Designing an antibody Fv against a bacterial Se/S carrier-like protein

The starting design is an antibody Fv that sits across the strands, helices and loops of a bacterial target, a putative Se/S carrier protein-like domain-containing protein. Every structure and change in binding described here is computed, not measured.

Target sequence: MNAQQYCVFLFPSVSYVLKAEKILKDRKIDHKLIPVPRQISADCGVCLRIAVDQQEIVVGMLQGTADWESMVLL

Starting design: VH: QVQLVQSGAEVKKPGASVKVSCKASGYTFTDGWMHWVRQAPGQGLEWMGRIVPEDGYTKYAPRLQDRVTMTRDTSTSTVYMELSSLRSEDTAVYYCAREANNNGLDYWGQGTTVTVSS VL: DVVMTQSPLSLPVTLGQPASISCKSSQSISNSNSKWGLHWFQQRPGQSPRRLIYKVSNRASGVPDRFSGSGSGTDFTLKISRVEAEDVGVYYCMQRLQYPITFGQGTRLEIK

Predicted complex (target, then binder):
């Protein structure tokens, strides 16, 4: 069984996260909003999880509209 | 066309604070993020933190977060970096640098020399 | 923190000869389908840094085509095909995948 590899995008605020999610929903990109994992940041918050192989497409969709703060491989 | 113009050189004593300004022009101030990077004499570059001018949200380097404060004034298109409890090792050139579209730090200010000496 | 290690730290080059600068990250910052985490800067003597290459391989506006960037995973390279006198300065790589942003130590390019 091959496990799906994921990455998460962190954003400056919830407003950015919601903008990003709307873009991905409109473009039918599979994603999930998850709590920021503790190993990534002690800050409370929500981040956007996607499959690793969609990183470049998603970055292109978000650029200029919902710029991201960090991207971390899980 | 994009310009970042910083305030002039500062000489401070240990324990004092310094506040450096960075005035942006040639673009919509709220469309980019502003970073601060410093460079001690003869040394490399150290990232200090970043402010999002649209909402004022900041993120600081962990080594500095207890001493650094970044603010902005959208009416004057200016970002400020304040460093408190200065030490001799804070002697450096301080740069503001813009980030647009996650494309790295595309424009840099001219630098502000801060000298901390007794 | 992601540590960026450059080599060499000092690079004397004869005019007109190629130069190559390595930058290695302590953890992967790109893969074969993505190049967003690594940027290169040039700092000429007495000047502010300027963006040279962004997202691994994209030349910034006004940067001559003798500069190129490549790499993936943890290994990245900046190349100058034919060094000119104006290329003297210090070159830094920077990872921007996650905070804190970190730079390599710098590579001082000099004409010998």
């Amino acid at each position: 069984m091959n496990a799906q590899q994921y990455c998460v995008f962190l954003f400056p605020s919830v407003s950015y996260v919601l903008k990003a999610e709307k873009i991905l929903k409109d473009r039918k990109i599979d994603h999930k909003l998850i709590p920021v994992p503790r190993q990534i940041s002690a800050d409370c918050g929500v981040c956007l999880r996607i499959a690793v192989d969609q990183q470049e497409i998603v970055v292109g969709m978000l650029q200029g509209t919902a710029d991201w703060e960090s991207m971390v491989l899980l | 066309q994009v310009q970042l113009v910083q305030s002039g050189a500062e000489v401070k004593k240990p324990g004092a604070s310094v506040k450096v300004s960075c005035k942006a022009s040639g673009y919509t101030f709220t469309d980019g993020w502003m970073h601060w990077v410093r460079q001690a004499p003869g040394q490399g570059l150290e990232w200090m933190g970043r402010i999002v001018p649209e909402d004022g949200y900041t993120k600081y380097a962990p080594r500095l977060q207890d001493r650094v404060t970044m603010t902005r004034d959208t009416s004057t298109s200016t970002v400020y970096m304040e460093l408190s409890s200065l030490r001799s090792e804070d002697t450096a050139v301080y740069y503001c640098a813009r980030e647009a579209n996650n494309n790295g730090l595309d424009y840099w200010g001219q630098g502000t020399t801060v000298t901390v000496s007794s | 923190d992601v540590v960026m290690t450059q080599s060499p730290l000092s690079l004397p080059v004869t005019l007109g000869q190629p130069a190559s600068i390595s930058c290695k990250s302590s953890q992967s910052i790109s893969n074969s389908n993505s190049k967003w985490g690594l940027h290169w800067f040039q700092q000429r003597p007495g000047q502010s840094p300027r963006r040279l290459i962004y997202k691994v391989s994209n030349r910034a506006s006004g940067v001559p085509d003798r500069f190129s960037g490549s790499g993936s995973g943890t290994d990245f390279t900046l190349k100058i095909s034919r060094v000119e006198a104006e290329d003297v300065g210090v070159y830094y790589c920077m990872q921007r995948l996650q905070y804190p942003i970190t730079f390599g130590q710098g590579t001082r390019l000099e004409i010998k």

Numbering runs sequentially along each chain, with antibody residues marked heavy or light. Heavy W33 lies against target P12, Y16, D67, W68 and E69, while heavy R50 and K59 form salt bridges with target E69. CDR-H3 meets target Q63, D67 and W68, CDR-L3 follows the target backbone from W68 to M71, and CDR-L1 rests on the helix bearing target Q55. Each design is compared with the parent sequence, the best one so far.

1. Heavy N102, in CDR-H3, rests on target D67 and W68 and hydrogen bonds to the backbone and side chain of W68. What happens when N102Q lengthens it? Prediction: The modelled interface deteriorates, and the parent sequence stays. No reliable pose emerges, so we can only infer that the extra methylene puts the amide in a less useful place.

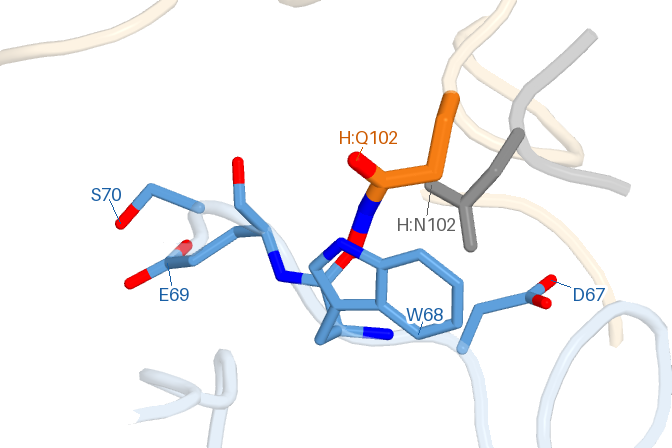
Heavy N102Q, with the old side chain in gray, the new one in orange, and target D67, W68, E69 and S70 in blue. Throughout, dashed lines are the polar contacts of just the one model drawn; the text counts only contacts that most of the models share.

2. In CDR-L3, light R96 hydrogen bonds to the backbone of target W68 and E69, while light L97 touches target M71 and pairs with its backbone. How do R96M and L97F fare together? Prediction: This design is expected to be a much weaker binder. Its placement is uncertain. Methionine cannot donate arginine's hydrogen bonds, and phenylalanine may be too bulky, but the effects cannot be separated.

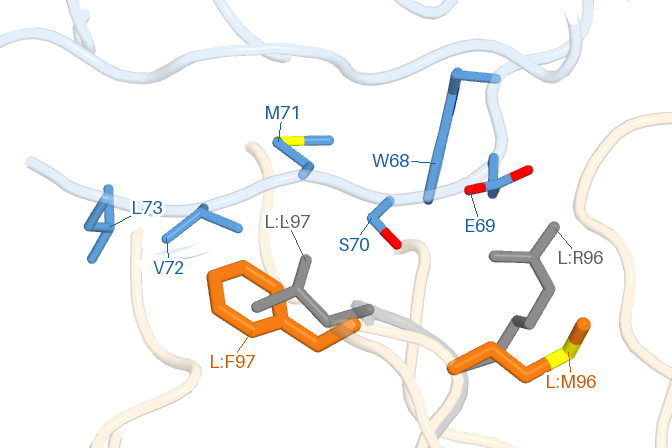
Light R96M and L97F, laid onto the earlier design's pose, beside target W68 through L73.

3. Heavy E54, in CDR-H2, only grazes target Y16. What if heavy E54M accompanies light R96I, at the arginine that bonds to the target backbone? Prediction: The modelled interface deteriorates sharply, leaving no dependable pose. Loss of the arginine is shared with the previous design and is the likelier cause, though E54M may contribute.

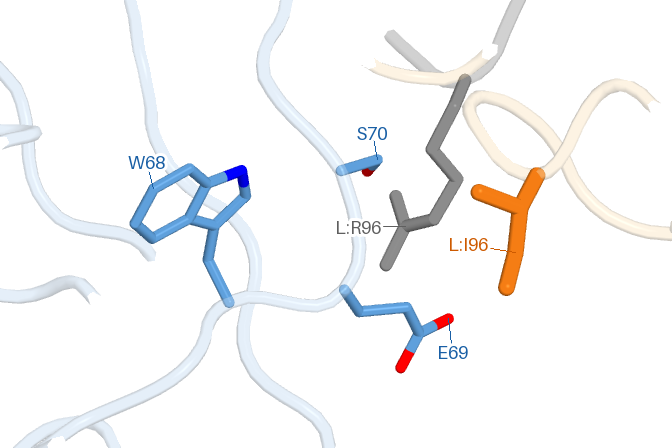
Light R96I beside target W68, E69 and S70.

4. Heavy Y57, in CDR-H2, leans on target P12, and light N31, in CDR-L1, hydrogen bonds to target Q55. What follows from heavy Y57S with light N31I? Prediction: The modelled interface improves, and this becomes the parent sequence. Light I31 bonds to target Q55 through its backbone and nestles against target Q55, M71, V72 and L73, while heavy S57 hardly reaches target P12. Heavy E54 gains a salt bridge to target K19, heavy D55 a hydrogen bond to target S13, and light R96 closer contact with target E69. Isoleucine plausibly suits the hydrophobic patch, and serine may let CDR-H2 settle, but neither is tested alone.

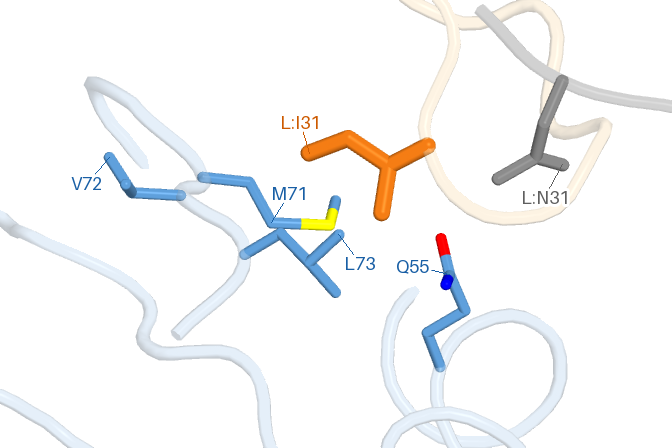
Light N31I, with the old binder laid onto the new pose, near target Q55, M71, V72 and L73.

5. Heavy V52, in CDR-H2, contacts target P12 and Y16. Heavy N101, in CDR-H3, lies against target Q63 and makes backbone hydrogen bonds to target Q63 and D67. What do V52F and N101H do? Prediction: We expect a weaker binder. Heavy F52 keeps valine's partners, but heavy H101 retains only the bond to target Q63. Heavy W33 and E54 lose their bonds to target Y16, although heavy W33 and light Y99 gain bonds to target E69. Either new ring may be displacing its neighbours.

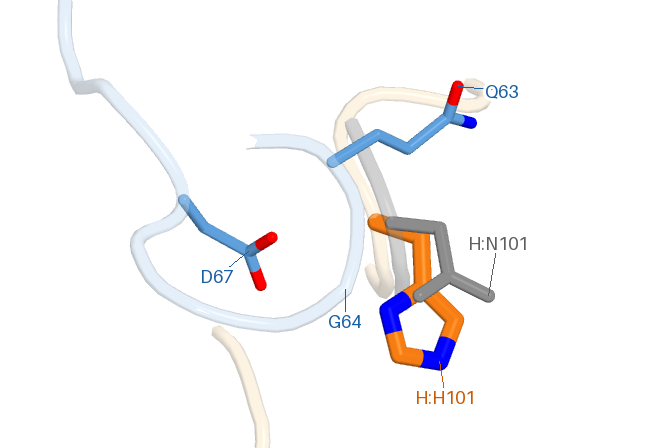
Heavy N101H with target Q63, G64 and D67.

6. Heavy E54 now bonds to target Y16 and K19, while heavy N102 touches target D67 and holds the backbone of target W68. How does E54D with N102F compare? Prediction: A large deterioration of the modelled interface follows, with no trustworthy pose. Aspartate may fall short of the lysine, and phenylalanine has no side-chain hydrogen bond to offer. Either could be responsible.

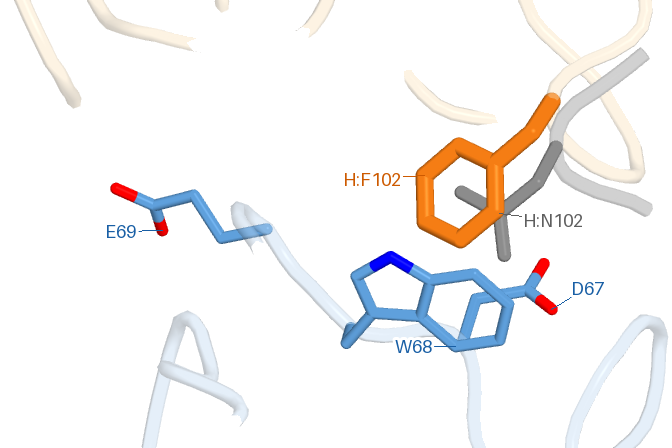
Heavy N102F beside target D67, W68 and E69.

7. Suppose heavy E54R alone reverses the charge that pairs with target K19 and bonds to target Y16. What then? Prediction: The design is expected to be a weaker binder. Heavy R54 merely brushes target Y16, and light I31 and W36 lose contact with target M71 and E56, respectively. New contacts at target Q63 and G64 do not compensate. The lost bonds, and perhaps repulsion from the lysine, are likely reasons.

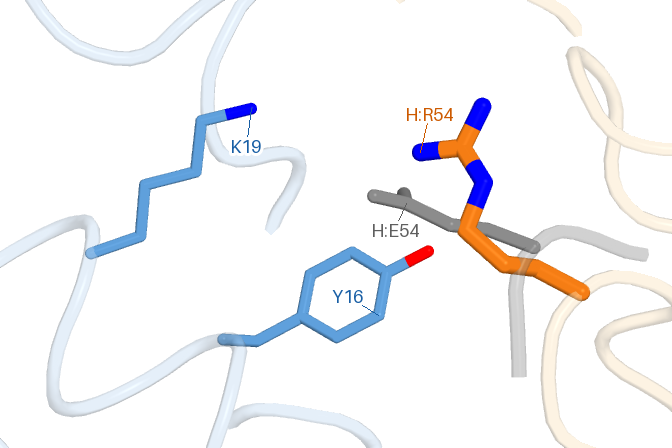
Heavy E54R with target Y16 and K19.

8. Heavy N101 and N102 together engage target Q63, D67 and W68. What if N101D and N102D turn both amides into acids? Prediction: The modelled interface deteriorates greatly. The complex cannot be placed with confidence, but since the shapes scarcely change, negative charge beside target D67 is a plausible cause, as is the loss of hydrogen-bond donors.

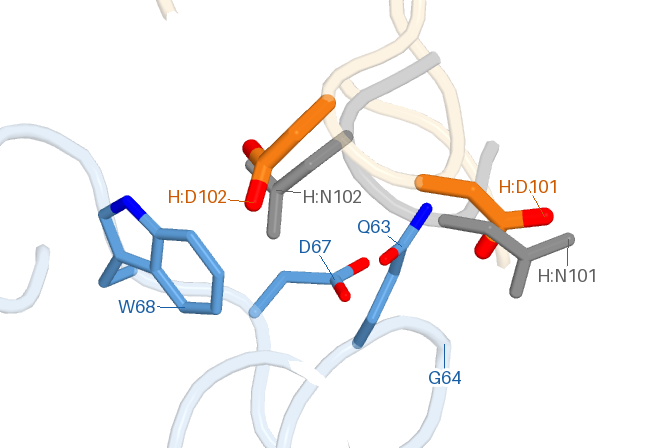
Heavy N101D and N102D near target Q63, G64, D67 and W68.

9. What if heavy E54W puts an aromatic ring where glutamate bonds to target Y16 and K19? Prediction: A weaker binder is expected. Tryptophan lies against target Y16, but the hydrogen bond and salt bridge disappear, and light W36 leaves target E56. Aromatic contact seems a poor substitute for polar pairing here.

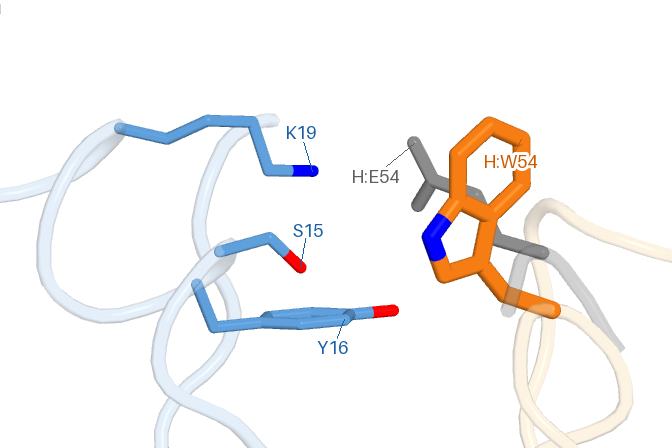
Heavy E54W beside target S15, Y16 and K19.

10. Light S32, in CDR-L1, lightly touches target V52 and Q55. How does light S32L fare with heavy E54H, at the partner of target Y16 and K19? Prediction: The modelled interface deteriorates. Leucine reaches target V52, Q55, M71 and L73, though light I31 loses target V72. Histidine only skims target S15 and Y16, and contacts appear elsewhere at target Q63 and G64. Losing the glutamate's bonds could explain the result, leaving leucine's own effect unknown.

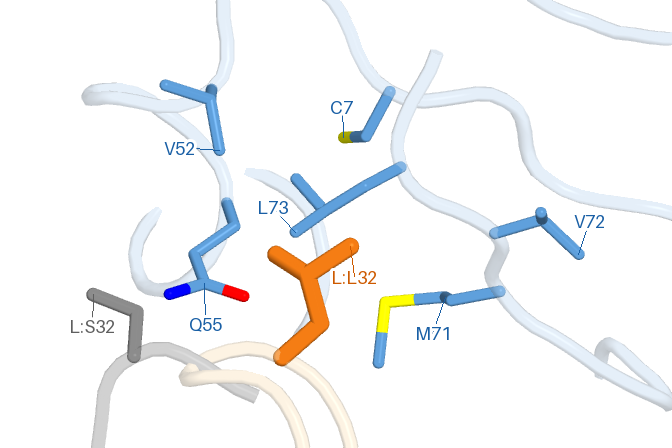
Light S32L, with the old binder laid onto the new pose, near target V52, Q55, M71 and L73.

11. Heavy N102 and light R96 both bond to the backbone of target W68, and the arginine also holds target E69. What comes of heavy N102Y with light R96K? Prediction: We expect a far weaker binder, and its pose is unresolved. Lysine keeps the charge but lacks arginine's broad, flat donor group, and tyrosine may crowd the site. Both may matter.

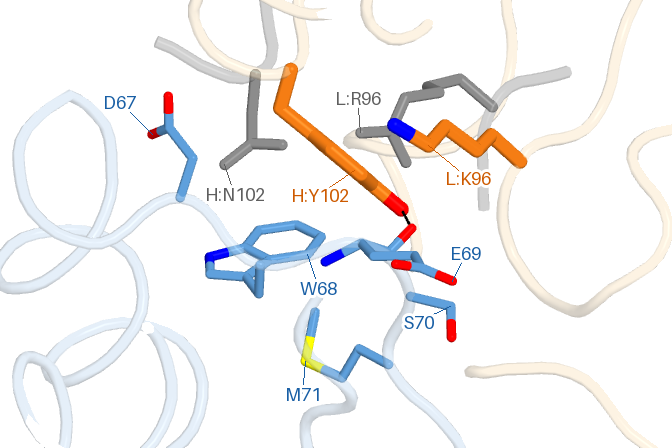
Heavy N102Y and light R96K along target D67 through M71.

12. Heavy D55, in CDR-H2, hydrogen bonds to target S13, and light R96 to the backbone of target W68 and E69. What about tyrosine at both, D55Y and R96Y? Prediction: The modelled interface deteriorates severely. No contacts can be read reliably. The rings probably fail to reproduce the original polar bonds, though their separate costs are unknown.

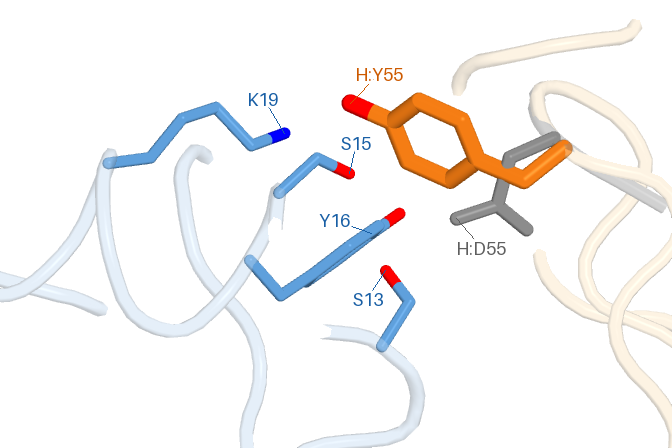
Heavy D55Y, laid onto the earlier design's pose, with target S13, S15, Y16 and K19.

13. Heavy W33, in CDR-H1, spans target P12, Y16, D67, W68 and E69 and hydrogen bonds to that tyrosine. What does W33E do? Prediction: This mutation alone is expected to make a much weaker binder. There is no credible pose, but glutamate presumably leaves a gap and brings negative charge close to target D67 and E69.

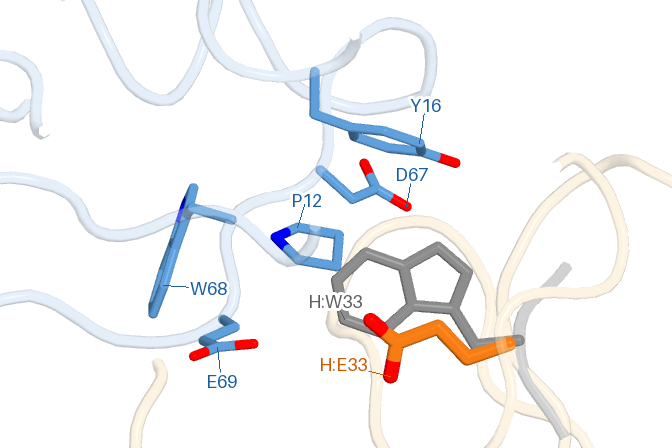
Heavy W33E, laid onto the earlier design's pose, among target P12, Y16, D67, W68 and E69.

14. Heavy S57 makes glancing contact with target P12, as light S34 in CDR-L1 does with target Q55 and E56. Where do heavy S57D and light S34T lead? Prediction: The modelled interface deteriorates. Aspartate settles against target P12, threonine just reaches target E56, and light I31 loses target V72. These small shifts do not clearly explain the result.

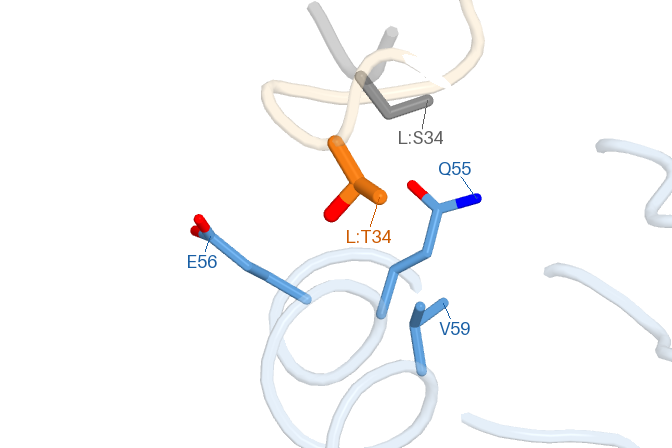
Light S34T beside target Q55, E56 and V59.

15. Light S32 sits at the fringe of target V52 and Q55. What happens when S32G removes its side chain? Prediction: The design is expected to be a stronger binder, and S32G joins the parent sequence. Glycine only grazes target Q55, so the contacts offer no explanation. Its backbone freedom may let CDR-L1 lie more comfortably.

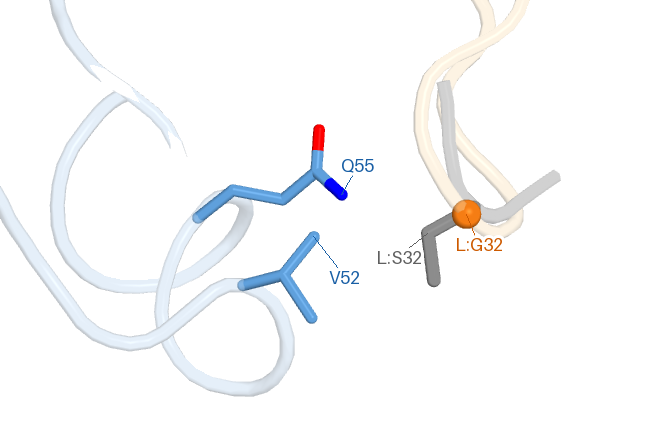
Light S32G with target V52 and Q55.

16. Heavy N102 still touches target D67 and W68 and bonds to the latter's backbone. How does N102Q behave in this parent sequence? Prediction: Again the modelled interface deteriorates. Glutamine keeps those contacts, but heavy N101 loses its backbone bond to target D67, and light W36 slips from target Q55. The longer side chain seems to fit at its neighbours' expense.

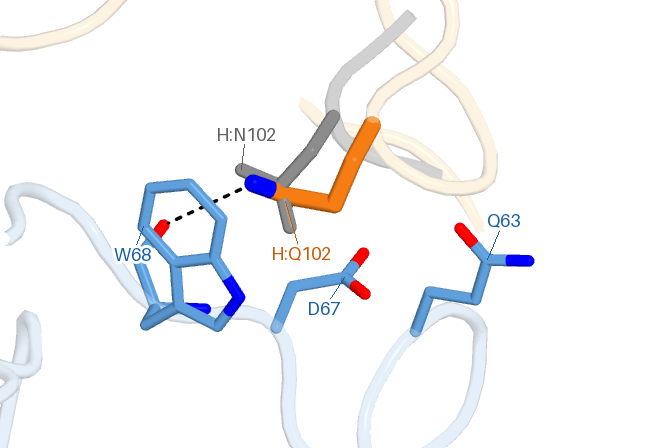
Heavy N102Q near target Q63, D67 and W68.

17. Light Y99, in CDR-L3, rests against target E69. What is the effect of Y99M? Prediction: The modelled interface improves, and the mutation is kept. Methionine still touches target E69 and adds a backbone hydrogen bond to target S70. Light L97 gains contact with target M71, while light W36 loses target Q55. A slimmer, flexible side chain may let CDR-L3 approach the strand more closely.

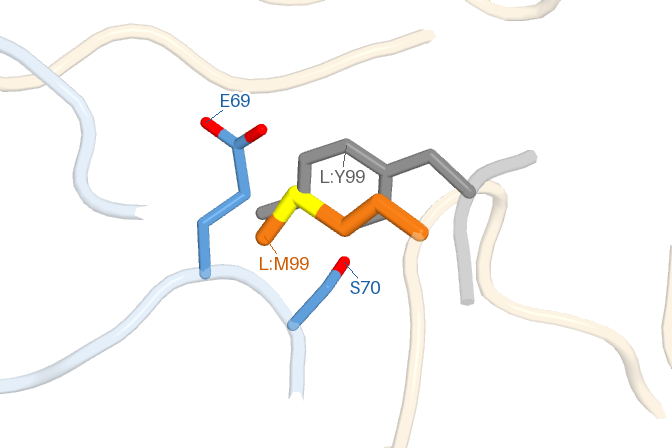
Light Y99M beside target E69 and S70.

Design 17 is the best overall. It carries heavy Y57S and light N31I, S32G and Y99M, and is expected to be a much stronger binder than the starting design.

Final design: VH: QVQLVQSGAEVKKPGASVKVSCKASGYTFTDGWMHWVRQAPGQGLEWMGRIVPEDGSTKYAPRLQDRVTMTRDTSTSTVYMELSSLRSEDTAVYYCAREANNNGLDYWGQGTTVTVSS VL: DVVMTQSPLSLPVTLGQPASISCKSSQSISIGNSKWGLHWFQQRPGQSPRRLIYKVSNRASGVPDRFSGSGSGTDFTLKISRVEAEDVGVYYCMQRLQMPITFGQGTRLEIK

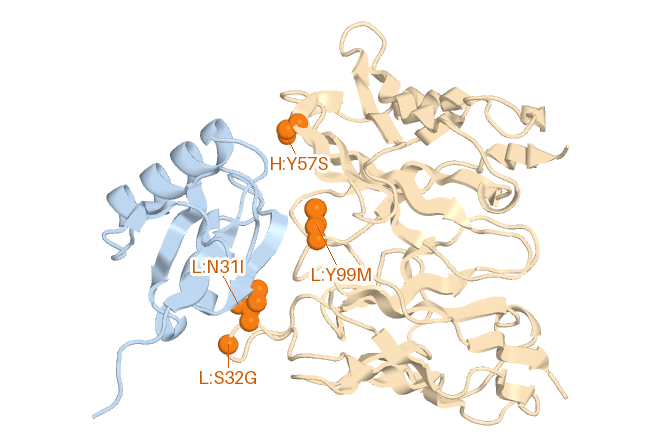
The whole final complex, with the target in pale blue, the binder in pale orange, and side chains that differ from the start as orange spheres.

What, then, does this target want? The final interface is confidently modelled and centres on target D67 through M71. The predictions favor a broad aromatic side chain at heavy W33 and a short, neutral amide at heavy N102. They also appear to favor arginine at light R96, bonding to the target backbone, although every replacement there comes with another mutation. Heavy R50 and K59 supply positive charge to target E69 but are never varied. Light L97, Q98 and M99 follow the strand, with methionine preferred to tyrosine at the last position.

Around this core, the predictions favor glutamate at heavy E54 to reach target Y16 and K19, and a small heavy S57 combined with a hydrophobic light I31. In the final model, that isoleucine lies against target Q55, V59 and W68, while the backbone of light G32, N33 and S34 bonds to target Q55 and E56. Glycine is preferred to serine at light 32.

The models argue against placing acids beside target D67 and E69, lengthening heavy N102, and trading well-placed polar bonds for bulk. They favor preserving those bonds while giving the surrounding loops room to settle.